The target is V-type ATP synthase subunit F from a Methanomicrobiales archaeon: MKMAVLGDEDLVWGMMLAGIRKARITKGPDDTREALNEWLRSPEIGVILLAGYAADQVRPFLSTVRKSRRLYPLIIEIRDESRRESNQSDPVGSERMGGTHGEGSHG

The starting binder is a nanobody (VHH): QVQLVESGGGLVQAGGSLRLSCAASESIFNILSLGWFRQAPGPEREFVATISSSGRNRYYRNSVKGRFTISRDNAKNTVYLQMNNMKPEDTAVYYCAALAEDESSGYDIKIYWGQGTQVTVSS

The site spans a target helix carrying E9, W13, M16 and L17, and a strand running from K22 to I25. Binder residues S33, F37, T50, A97, L99 and I111 gather around target W13, while binder L32, Y107 and I109 meet the strand. Numbering is sequential along each chain, without an antibody scheme.

All structures and binding effects here are computed, and none has been tested experimentally. Each variant is compared with its parent, the best design up to that point.

Does I111V hurt the nanobody's binding? Yes, it is predicted to. In the parent, this CDR3 isoleucine rests against target W13, M16 and L17. Valine is one carbon shorter and may cover that hydrophobic patch less fully, although the variant cannot be placed reliably on the target.

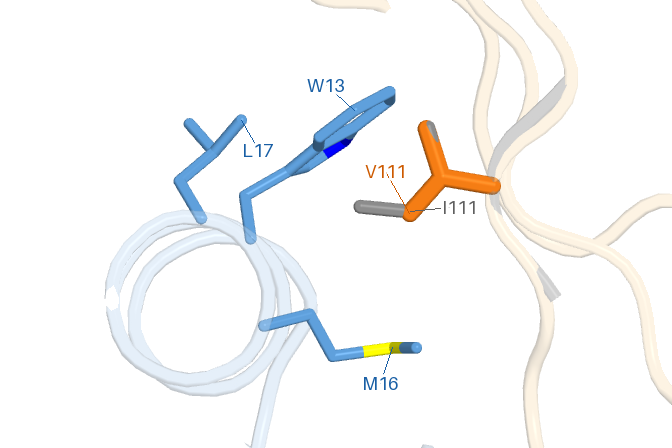
I111V is laid onto the parent's pose, with the old side chain gray, the new one orange, and target W13, M16 and L17 blue. Here and below, any dashes link polar atoms that lie close in one sampled model; only those that persist from model to model count as bonds in the text.

Does the S33V variant bind less well than the parent? Yes, far less well in the model. S33 in CDR1 sits against target E9 and W13 and hydrogen-bonds to the tryptophan. Valine replaces the hydroxyl with branched, nonpolar bulk, which probably suits this spot poorly. No dependable binding mode emerges.

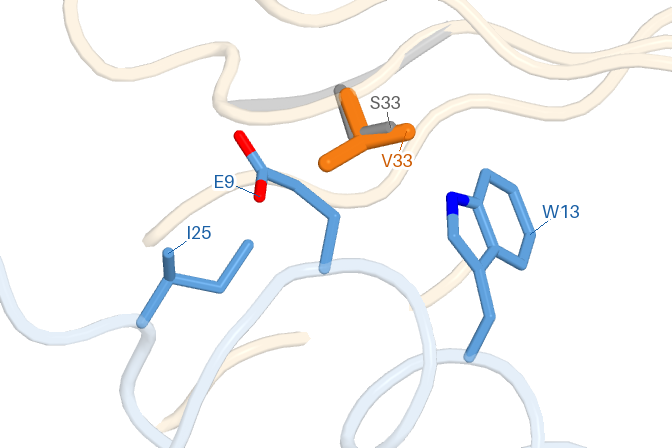
S33V is overlaid on the parent's pose beside target E9, W13 and I25.

If S33M were made, would you expect a stronger or weaker binder? Much weaker, by prediction, again with an uncertain pose. Flexible methionine fares poorly just as branched valine does, suggesting that the space beside target E9 and W13 needs something small and polar.

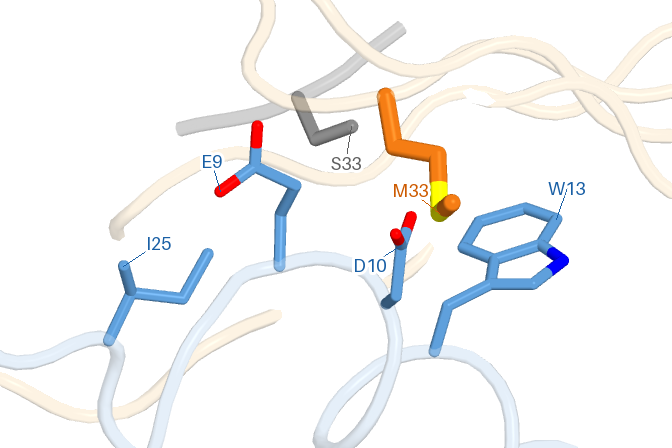
S33M is shown with target E9, D10, W13 and I25.

Is A97Y an improvement over the parent? No, it is a large predicted step backward. A97, at the base of CDR3, presses its methyl group against target W13. A tyrosine ring could take the room that tryptophan needs, though the model gives no trustworthy arrangement to confirm it.

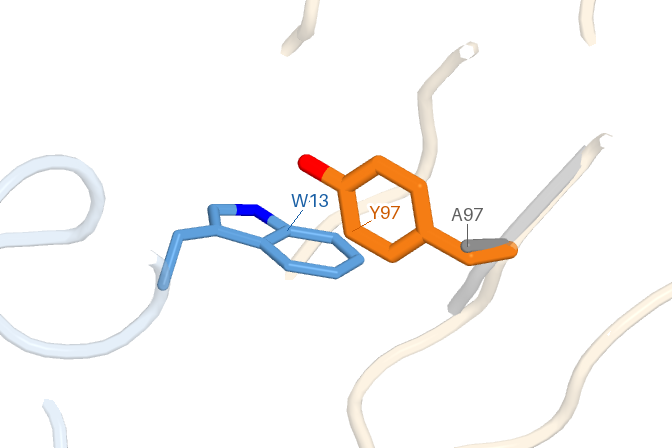
A97Y is laid onto the parent's pose next to target W13.

Does T50S/S52M/R56L/L99F hurt binding? Yes, predicted binding falls sharply. Binder T50 in CDR2 and L99 in CDR3 both lie against target W13, while CDR2 residues S52 and R56 only graze target E9 and N87, respectively. The variant has no reliable pose. Disturbed packing around the tryptophan is plausible, but no single change can be blamed.

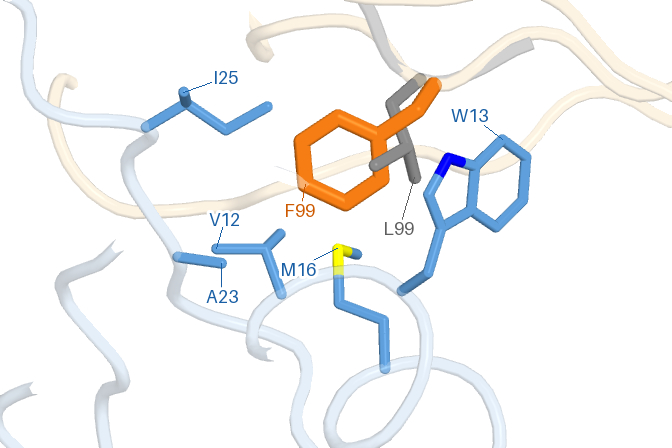
L99F is overlaid on the parent's pose among target V12, W13, M16, A23 and I25.

Does the I111T variant bind less well than the parent? Yes, it is predicted to, and its placement is uncertain. Threonine shortens the side chain and brings a hydroxyl to where isoleucine meets target W13, M16 and L17. Together with the valine result, this suggests a need for a larger hydrophobic residue.

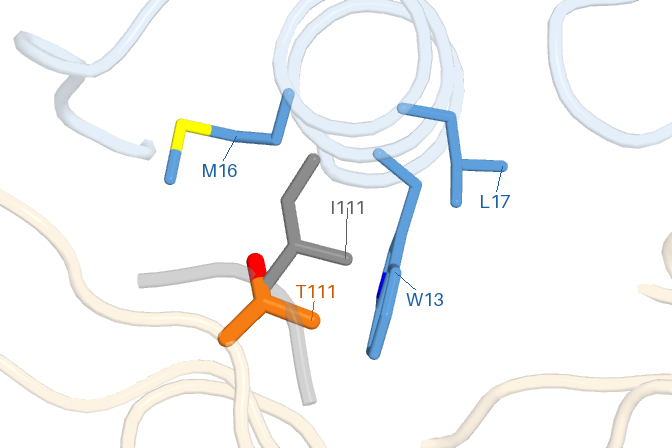
I111T is shown with target W13, M16 and L17.

Would A98D make a stronger or weaker binder? A far weaker one, in the model. A98 in CDR3 only brushes target W13, and the variant lacks a credible pose, so contacts explain little. Aspartate might put a charge somewhere too sheltered for it at the loop's base.

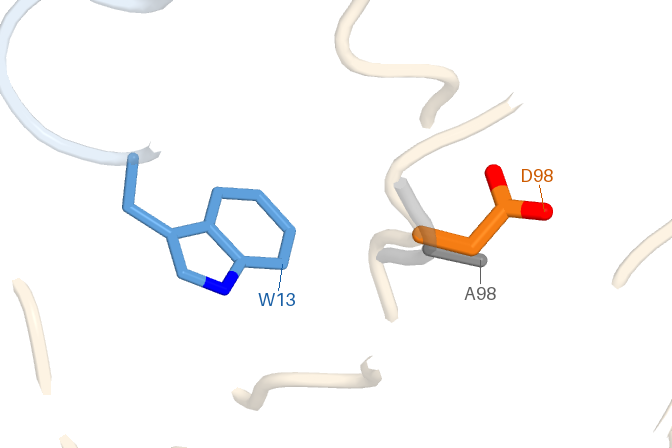
A98D is laid onto the parent's pose near target W13.

Is L34V an improvement over the parent? Yes, a predicted improvement, and it is carried forward. This CDR1 position makes only marginal contact with target W13, whether leucine or valine. The nanobody shifts on the target, perhaps because its own packing adjusts, but direct contacts do not explain the gain.

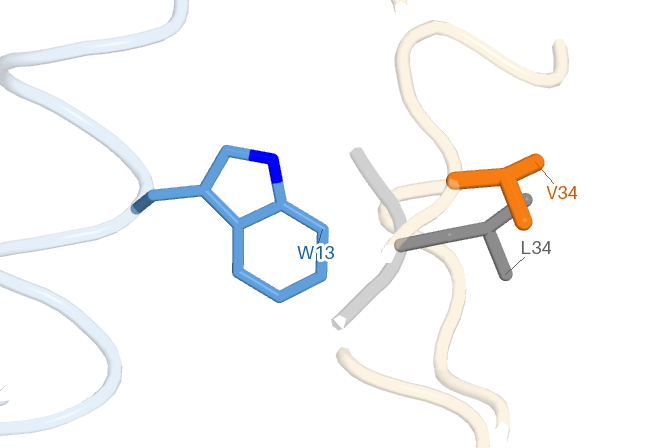
L34V is shown with target W13.

Does I109V hurt binding? No, it is predicted to help, and it joins L34V in the parent. The CDR3 isoleucine contacts target M16, A23, R24 and I25. Valine gives up R24 but keeps the others, and its backbone hydrogen-bonds to that of target A23. Binder L99 also reaches target V12 as the pose shifts. The shorter side chain may let the loop draw closer to the strand.

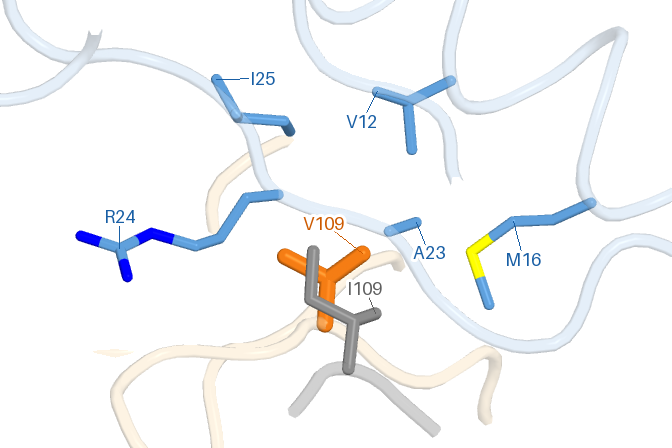
I109V is shown with target V12, M16, A23, R24 and I25.

Does the Y59L variant bind less well than the parent? No, it is expected to bind about as well. In the current parent, this CDR2 tyrosine only skims target N87 and D90. Leucine settles against target D10 in a shifted pose without evident benefit, so Y59 stays.

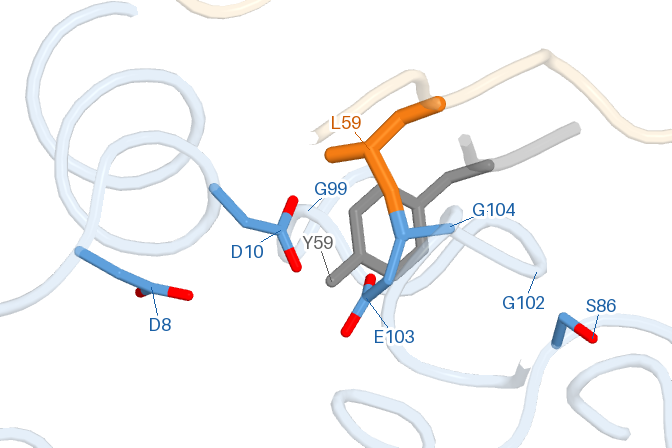
Y59L is shown with nearby target residues, including D8, D10 and S86.

If Y107K were made, would you call the result stronger or weaker? Stronger, by prediction, and the change is kept. The parent's CDR3 tyrosine makes only glancing contact with target A23, R24 and K27. With the pose adjusted, lysine lies along target R24 and forms salt bridges with target D31 and E34. Its reach and positive charge probably suit these acidic helix residues.

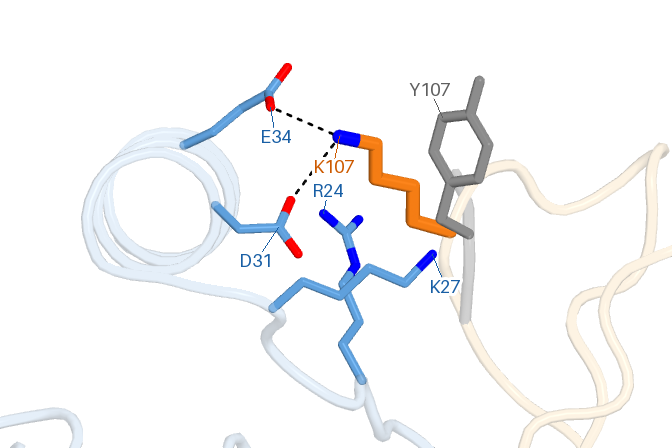
Y107K is shown with target R24, K27, D31 and E34.

Is A98S an improvement over the parent? No, its predicted binding is on par, and alanine stays. Both side chains scarcely reach target W13. Elsewhere, binder S53 gains hydrogen bonding to target E9 and binder V109 meets target R24, while binder T50 loses its packing against the tryptophan. The position seems to tolerate a small neutral residue better than aspartate, though the parents differ.

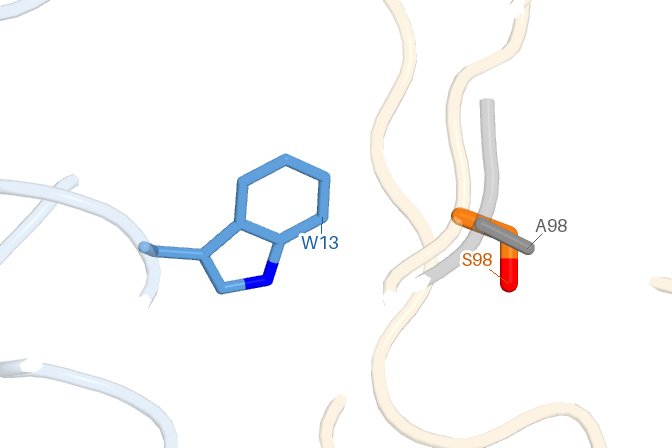
A98S is shown with target W13.

Does G35S/S52P/K107F/K110E hurt binding? Yes, in the model it does, and the parent stands. Binder S35 in CDR1 gains a hydrogen bond and packing with target W13, and E110 in CDR3 gains a salt bridge with target R21. Binder P52, like the serine before it, hardly contacts target E9. Binder F107, however, loses the salt bridges to target D31 and E34, while binder T50 and Y59 lose their packing on target W13 and D10. The lost charge pairing may outweigh the gains, but no change is isolated.

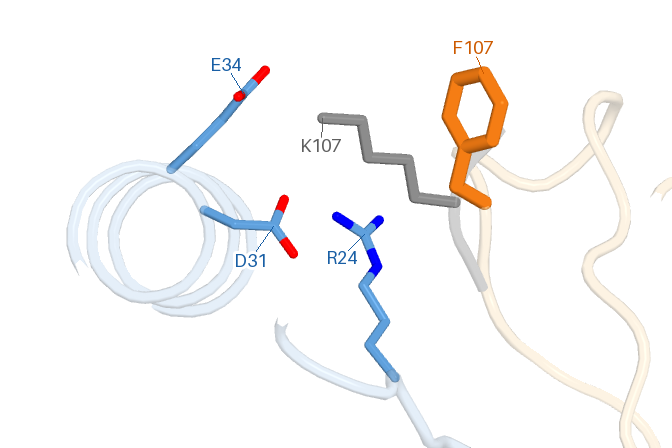
K107F is shown with target R24, D31 and E34.

Does the S54R variant bind less well than the parent? No, about equally well by prediction, and it is not kept. Neither serine nor arginine at this CDR2 position holds a lasting contact with the target. Binder Y59 slips off target D10 at no apparent cost.

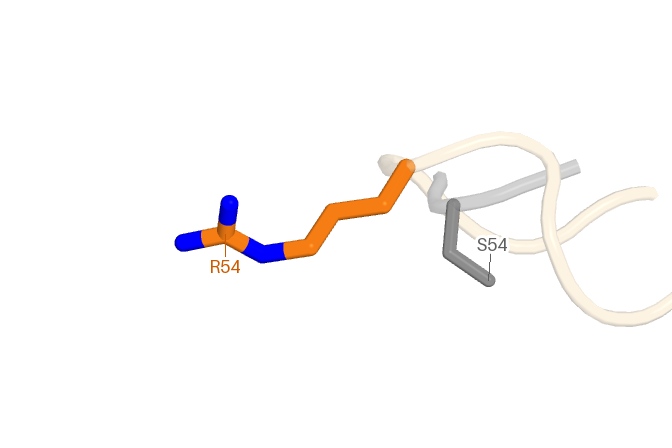
S54R is shown with no target residue close enough to draw.

Would L32I give a stronger or weaker binder? Neither: predicted binding is comparable, so the parent is unchanged. Both isomers at this CDR1 position lean on target I25 and presumably offer similar hydrophobic surface. Binder Y59 again loses its contact with target D10.

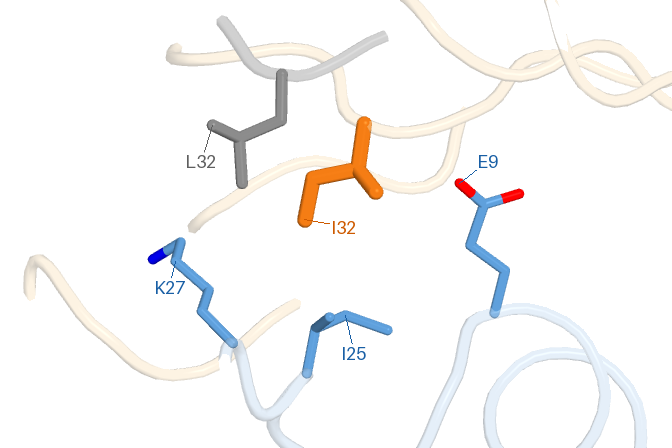
L32I is shown with target E9, I25 and K27.

Is N30S/L32Y/D108E/I111L an improvement over the parent? Yes, it is predicted to bind better, and all four changes are carried forward. In CDR1, position 30 still has no stable contact, while Y32 keeps target I25 and adds target E9. In CDR3, E108 retains the salt bridge to target K22 but trades the one to R24 for a hydrogen bond with target W39, and sits near the like charge of target E38. Binder L111 covers the same helix patch as isoleucine.

The pose also moves. Binder S33 and S53 gain backbone hydrogen bonds to target E9, and binder T50 replaces S33 as the hydrogen-bond partner of target W13. Binder Y59 and A97 lose their packing on target D10 and W13. Closer engagement of E9 may help, but the credit belongs to the set.

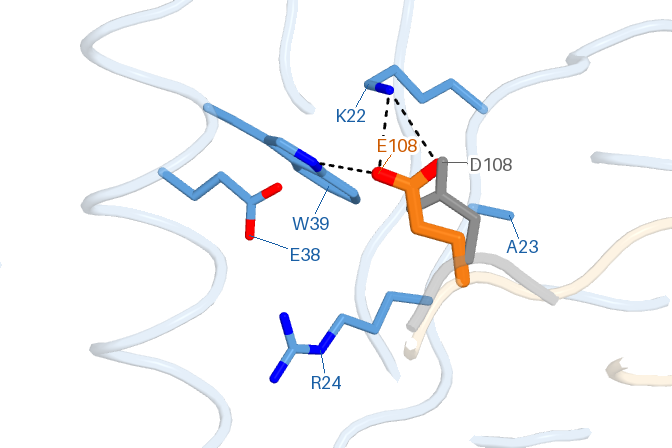
D108E is shown with target K22, A23, R24, E38 and W39.

Does E101Y hurt binding? Yes, it lowers predicted binding, so glutamate stays. E101 in CDR3 forms a salt bridge with target K27, whereas tyrosine merely grazes target I25. The newly gained hydrogen bonds from binder S33, T50 and S53 also disappear. Binder S33 and A97 recover their earlier contacts with target W13, and binder N62 meets target E95, but these apparently fail to compensate.

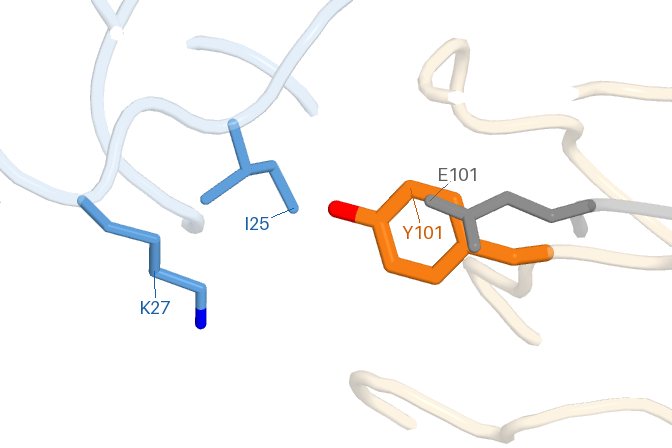
E101Y is shown with target I25 and K27.

The best design overall carries N30S/L32Y/L34V/Y107K/D108E/I109V/I111L. It is predicted to bind far better than the start, with a confidently modelled interface, and its sequence is: QVQLVESGGGLVQAGGSLRLSCAASESIFSIYSVGWFRQAPGPEREFVATISSSGRNRYYRNSVKGRFTISRDNAKNTVYLQMNNMKPEDTAVYYCAALAEDESSGKEVKLYWGQGTQVTVSS

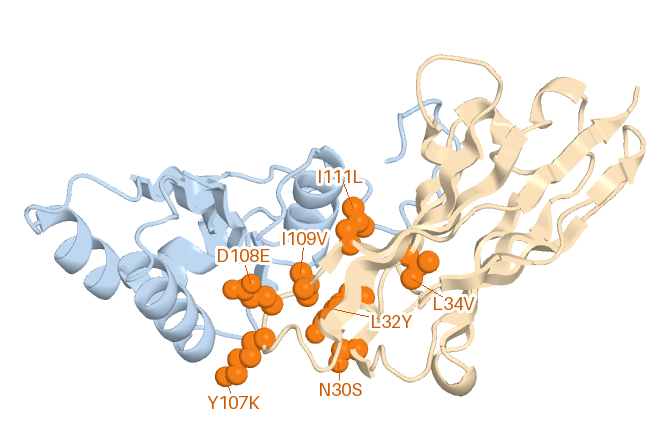
The whole final complex is shown with the target pale blue, the binder pale orange, and side chains that differ from the start as orange spheres.

Against this target, the predictions favor a hydrophobic cover over helix residues W13, M16 and L17, supplied by binder F37, L99, W113 and a leucine or isoleucine at 111. Small polar binder residues S33, T50 and S53 add hydrogen bonds to target E9 and W13. Along the strand, they favor a compact valine at binder 109, whose backbone pairs with target A23, and an aliphatic or aromatic residue at 32 against target I25. Valine is also preferred to leucine at binder 34, for unclear reasons.

Around this core, the predictions favor complementary charges: binder K107 with target E34, binder E101 with target K27, and an acidic residue at binder 108 with target K22. In the binder, they argue against added bulk at 33 or 97, aspartate at 98, a shorter side chain at 111, and aromatic rings in place of the charges at 101 and 107.